Target, a Streptomyces acyl carrier protein or a domain of it: MKSEQSVHQALVALLDRTVEDLAPADIEWDSDLKDDLDIDSLARLEVIAAIEEHWSIKVPEEDAEELHTVRQTVDYIIEATNTPA

Starting nanobody, numbered sequentially rather than by an antibody scheme: QVQLVESGGGSVQAGGSLRLSCAASGQIDDNYIMGWFRQAPGKEREGVAALSRSTGRTYYADSVKGRFTVSLDNAKNTVYLQMNSLKPEDTALYYCAARKGRLPFYLEAEKYDYWGQGTQVTVSA

This is the structural model for those sequences.
Amino acid sequence: MKSEQSVHQALVALLDRTVEDLAPADIEWDSDLKDDLDIDSLARLEVIAAIEEHWSIKVPEEDAEELHTVRQTVDYIIEATNTPA
Amino acid sequence: QVQLVESGGGSVQAGGSLRLSCAASGQIDDNYIMGWFRQAPGKEREGVAALSRSTGRTYYADSVKGRFTVSLDNAKNTVYLQMNSLKPEDTALYYCAARKGRLPFYLEAEKYDYWGQGTQVTVSA
């Protein structure tokens, strides 16, 4: 089982390298991906693809649309890495 | 589909304890999240605690952290809510709920598909 902190650290690094003009210091647990981090629809697709590659999971579009905060995204990844697609 | 039957409700003095049980039957597997909700008269239903069957992780409303514990007995397919240090404000009709999926809305009632009938908990001052 992956720890909450290890998934969070990996997600922050992933966001930093995937999203232009986003520094790790600006990424908080309750940051809203769209409203706080300015991740638009195109950037969201890139982030989702990176998540799928990093954790070897599938994130259907309908699930991706419901993930609004960093915390929600971490929790989703933890659930997805412990359940079948 | 999935049936949920709660039991263990009752009356207790403030500071006391109760353990609620939720027996699950039907087509339920490790891809389910189990939740406990409560509704006091004149208030909206609120999330109390949840447990992911796949990860074993638990989630609690701030108002019950440290006092309530959710757990699972896989052999009996039964989810428990151990309620300690009960307060009059814990008085409510308590519901067990279940949903399938990975979405992390553990304490949001509108995300849950299956519901029990509810069991009353009354805490006297």

The site is an acidic, largely helical surface. The binder's CDR2 meets target E4, D75 and E79, its CDR3 lies across target D63, E66, Q72 and Y76, and its CDR1 reaches target T83. Every structure and verdict here comes from computation, not measurement. Each change is made in the binder and judged against the parent sequence, the best design so far.

Are S52N, S54H and T55N together worth making?

Result: Probably not; binding is predicted to fall sharply. In the parent, both serines hydrogen-bond to target E79, while T55 rests against target M1, I78, E79 and N82. The mutant has no reliable pose, but larger side chains may crowd this cluster.

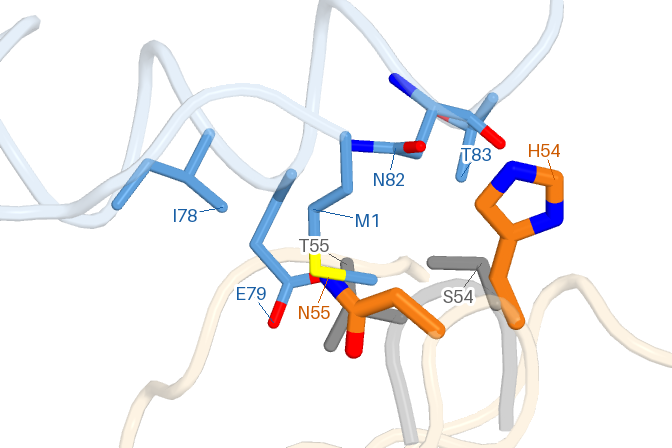
T55N and S54H overlaid on the parent pose near target I78, E79 and N82, with old side chains gray, new ones orange and target residues blue. Dashes in these pictures mark polar contacts in a single prediction; a bond that most other predictions lack is treated as absent in the text.

Do I33P, S52H and R57Q qualify as an improvement?

Result: They don't; predicted binding goes far down. I33 only grazes target E79, but S52 hydrogen-bonds to it, and R57 forms salt bridges with target E4 and D75. No trustworthy complex emerges. Losing arginine's charge is one plausible cause among several.

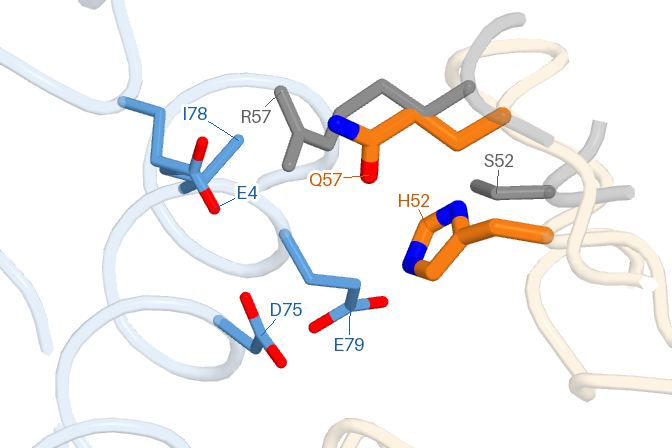
R57Q and S52H with target E4, D75, I78 and E79.

Do S54T, R102Q and P104G compromise binding?

Result: Yes, severely, by prediction. Besides altering S54 at target E79, this mutant removes R102, which hydrogen-bonds to the target backbone at K58, T83 and P84, and P104, which lies against target L67, Q72 and D75. Its placement is uncertain; glycine may loosen CDR3.

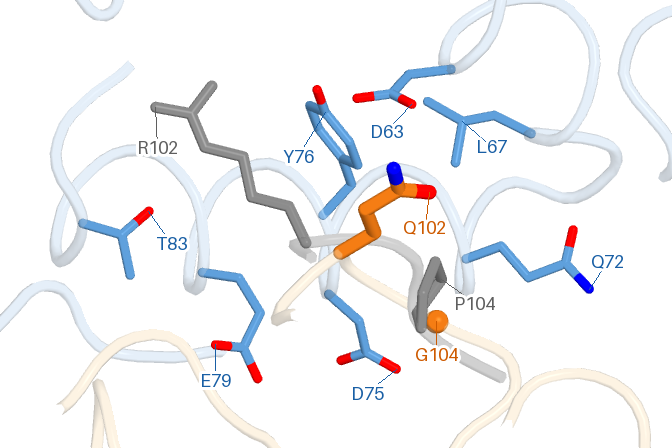
R102Q and P104G overlaid on the parent pose near target Q72, Y76 and T83.

With Y59F, L103D and Y106F, does binding drop?

Result: Yes, a steep drop is expected, with no dependable pose. Y59 hardly meets the target, but Y106F removes the hydroxyl suited to bonding with target E79. L103D puts a negative charge where leucine contacts target D63, E66 and Y76, so repulsion may contribute.

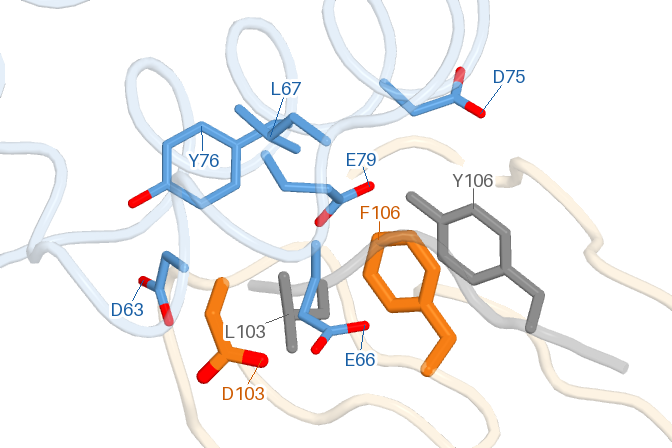
L103D and Y106F with target D63, E66, Y76 and E79.

Where does P104L belong: stronger binder, weaker binder or no change?

Result: A much weaker binder, as modelled. The proline's fit against target L67, Q72 and D75 gives way to an unresolved interface. Leucine is also hydrophobic, so the compact ring or its hold on the backbone probably matters.

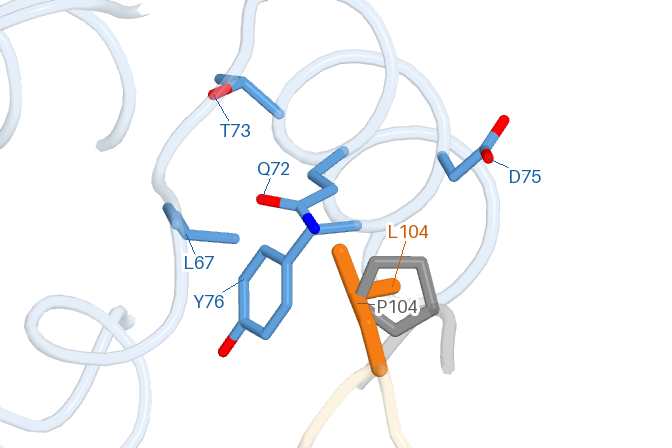
P104L with target L67, Q72, D75 and Y76.

Is the combination N31D, R102Y and Y106H worthwhile?

Result: Probably not; predicted binding falls. N31 and R102 both contact target T83 in the parent, and Y106 bonds to target E79. The mutant cannot be placed with confidence, and its added negative charge is only one suspect.

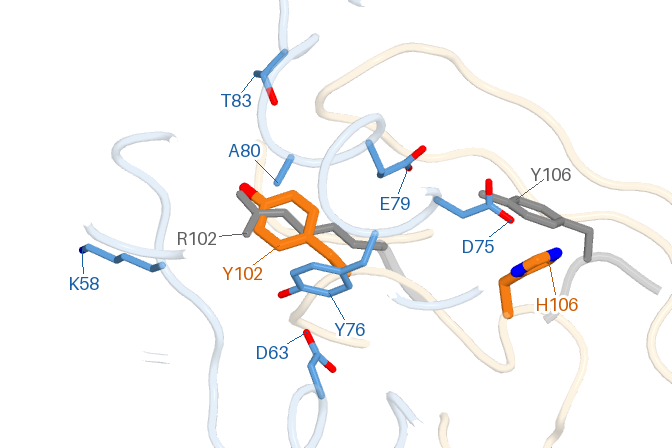
R102Y and Y106H with target Y76, E79, A80 and T83.

If only gains count, does T55Y qualify?

Result: It doesn't; computed binding goes down. Threonine sits among target M1, I78, E79 and N82, whereas tyrosine yields no convincing pose. It keeps a hydroxyl, but on a ring that may be too large here.

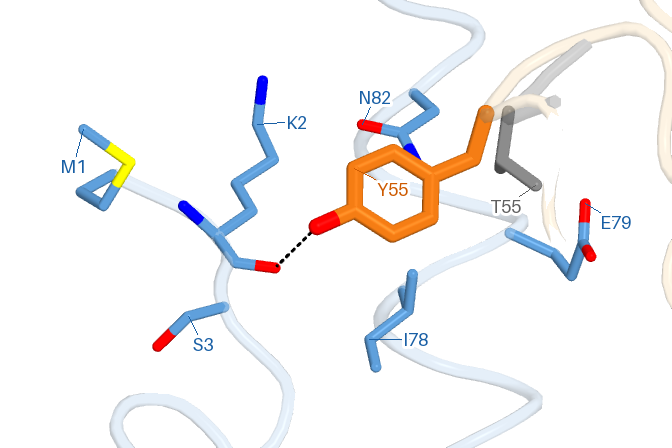
T55Y with target M1, I78, E79 and N82.

Does L103F compromise binding?

Result: Yes, weaker binding is predicted. Leucine nestles against target D63, E66 and Y76; phenylalanine leaves the docking uncertain. Since both are nonpolar, shape seems to matter as well.

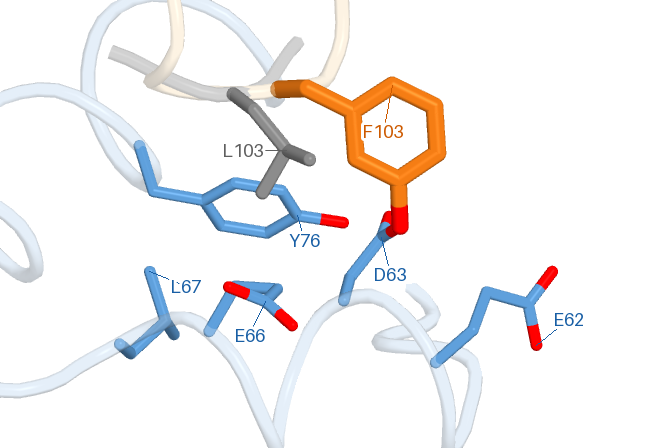
L103F with target D63, E66 and Y76.

Does binding drop with S54K, R57V and K111R?

Result: Yes, heavily, in the model, and no firm pose remains. Valine cannot reproduce R57's salt bridges to target E4 and D75, and lysine is much longer than the serine beside target E79. K111R keeps the charge that pairs with target E66, but its own effect is unknown.

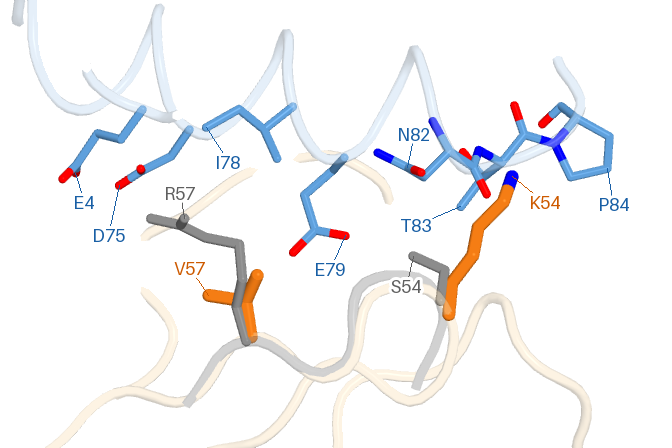
R57V and S54K overlaid on the parent pose near target E4, D75 and E79.

Do R102I, L103Y and F105R make a stronger binder, a weaker one or neither?

Result: A far weaker one is predicted. These parent residues cover the target from D63 and E66 to Y76 and T83, with F105 against E66. Arginine might complement that glutamate, but without a credible pose the contacts cannot assign blame.

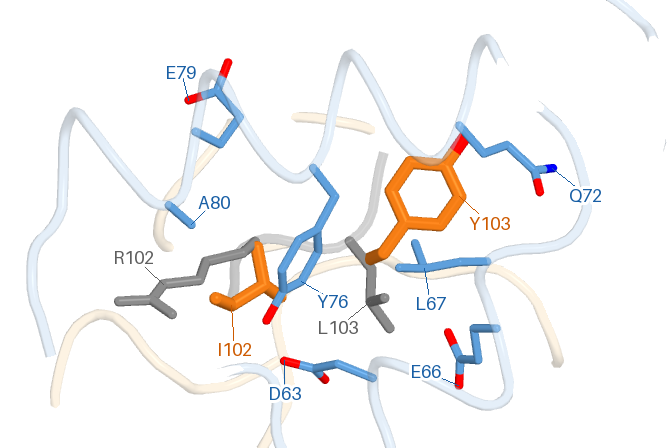
R102I and L103Y with target D63, E66, Y76 and A80.

Is S52D worth making?

Result: Probably not; a large loss is predicted. Serine's hydroxyl bonds to target E79, and the mutant has no settled pose. Aspartate would probably repel that carboxylate instead of donating a hydrogen bond.

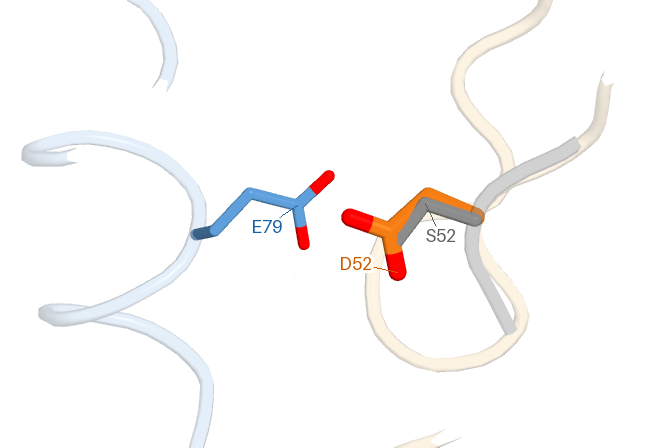
S52D overlaid on the parent pose beside target E79.

Does T55R qualify as a gain?

Result: It doesn't; modelled binding goes far down. Threonine's contacts around target I78, E79 and N82 have no reliable replacement. As with tyrosine, bulk may be the trouble, even with an acid nearby.

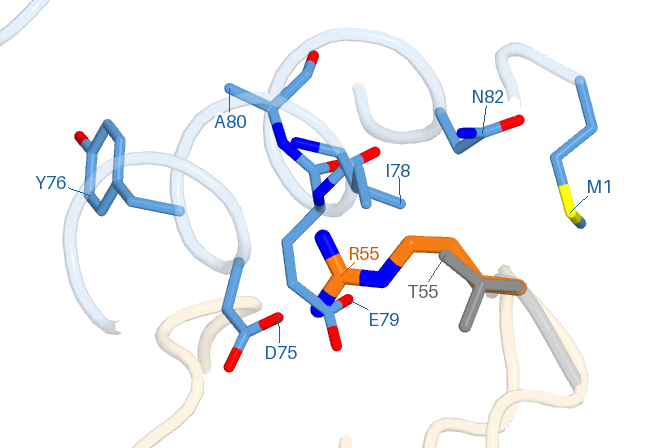
T55R overlaid on the parent pose near target I78, E79 and N82.

Does P104R compromise binding?

Result: Yes, greatly, according to the prediction. Proline touches target D75 as well as L67 and Q72, yet a positive charge here gives no secure pose. The likely need is again a compact, rigid residue.

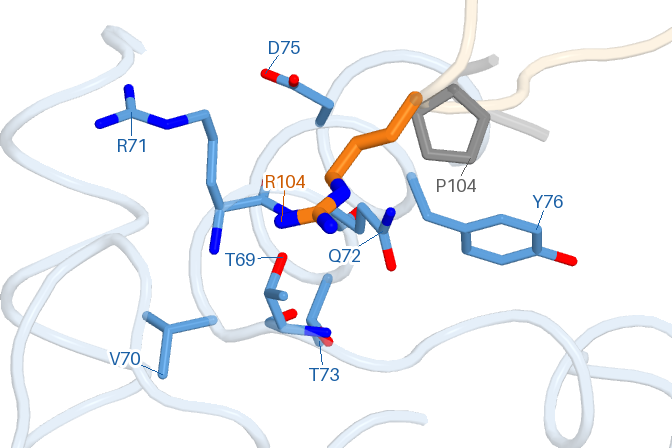
P104R overlaid on the parent pose near target Q72, D75 and Y76.

Does binding drop with S54R?

Result: Yes, it is expected to drop. Arginine could in principle turn serine's hydrogen bond to target E79 into a salt bridge, but no clear arrangement appears. There may be too little room.

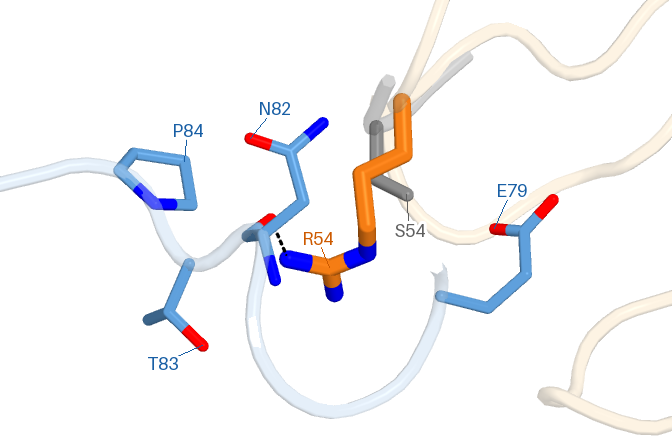
S54R with target E79, N82 and T83.

Which is S54A: stronger binder, weaker binder or no change?

Result: A stronger binder, by prediction, and it becomes the parent sequence. Alanine gives up the hydrogen bond to target E79 and only brushes target E79, N82 and T83. Those contacts don't explain the gain, though the poorer mutants with larger residues here suggest that smallness matters more than the hydroxyl.

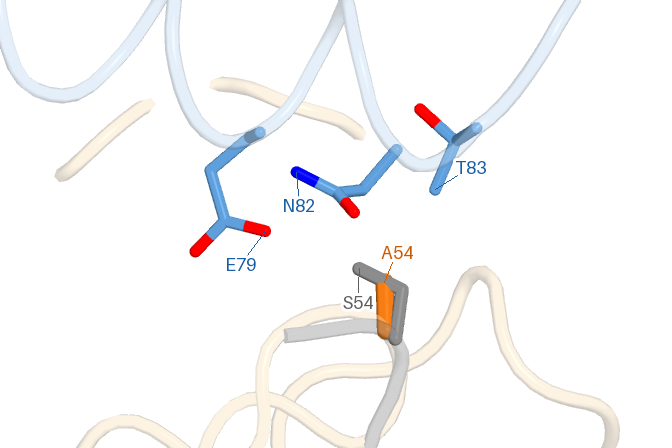
S54A with target E79, N82 and T83.

On this parent, are T55S, R102P and F105Y worth making?

Result: Probably, yes. A large gain in binding is predicted, and all three are kept. S55 trades threonine's packing on target I78, E79 and N82 for a hydrogen bond to E79. P102 loses arginine's bonds to target K58 and T83 but lies against target Y76, E79 and A80. Y105 hydrogen-bonds to target E66, where phenylalanine only packed against E66 and Q72. Elsewhere, binder D30 gains contact with target P84, and binder P104 leaves target L67. The new hydroxyl bonds and a stiffer CDR3 may all help, but no change can be credited alone.

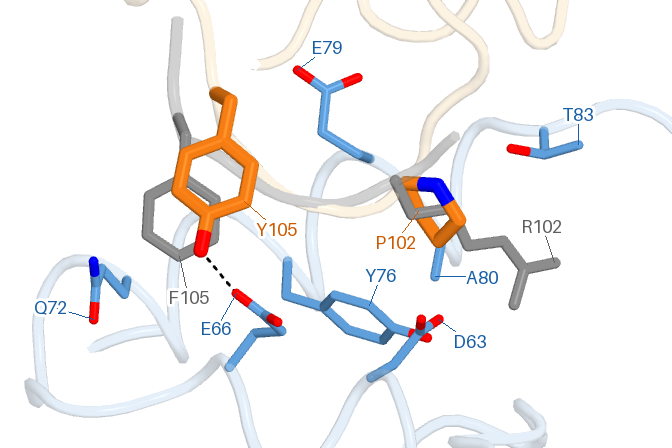
R102P and F105Y with target E66, Y76, E79 and A80.

The best design overall carries S54A, T55S, R102P and F105Y, with a confidently modelled interface and predicted binding far above the start: QVQLVESGGGSVQAGGSLRLSCAASGQIDDNYIMGWFRQAPGKEREGVAALSRASGRTYYADSVKGRFTVSLDNAKNTVYLQMNSLKPEDTALYYCAARKGPLPYYLEAEKYDYWGQGTQVTVSA

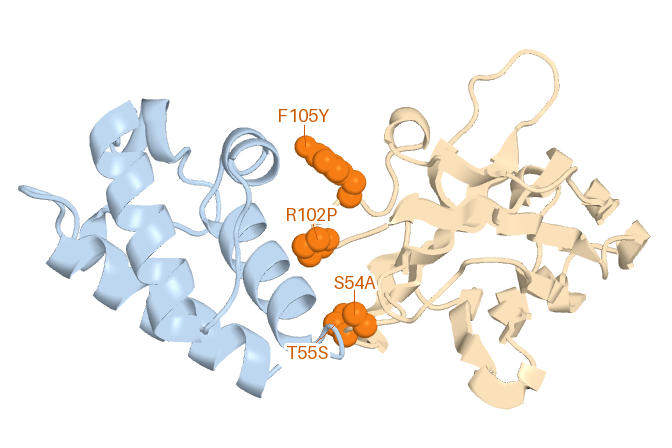
The final complex, with the target pale blue, the binder pale orange and side chains that differ from the start as orange spheres.

So what does this target want? The predictions favor hydroxyl donors at binder positions 52, 55 and 106 around target E79, and tyrosine at 105 for target E66. They favor keeping binder R57 paired with target E4 and D75, a small alanine at 54 beside target N82, and proline, leucine and proline at 102 to 104 against target Y76. Support for 55, 57, 102, 105 and 106 in their favored forms rests on contacts and combined changes.

They disfavor bulk at binder positions 54 and 55, an acid at 52, phenylalanine at 103 and replacing P104. Although the surface is acidic, arginine alone at 54, 55 or 104 lowers predicted binding, so fit appears to matter more than added positive charge.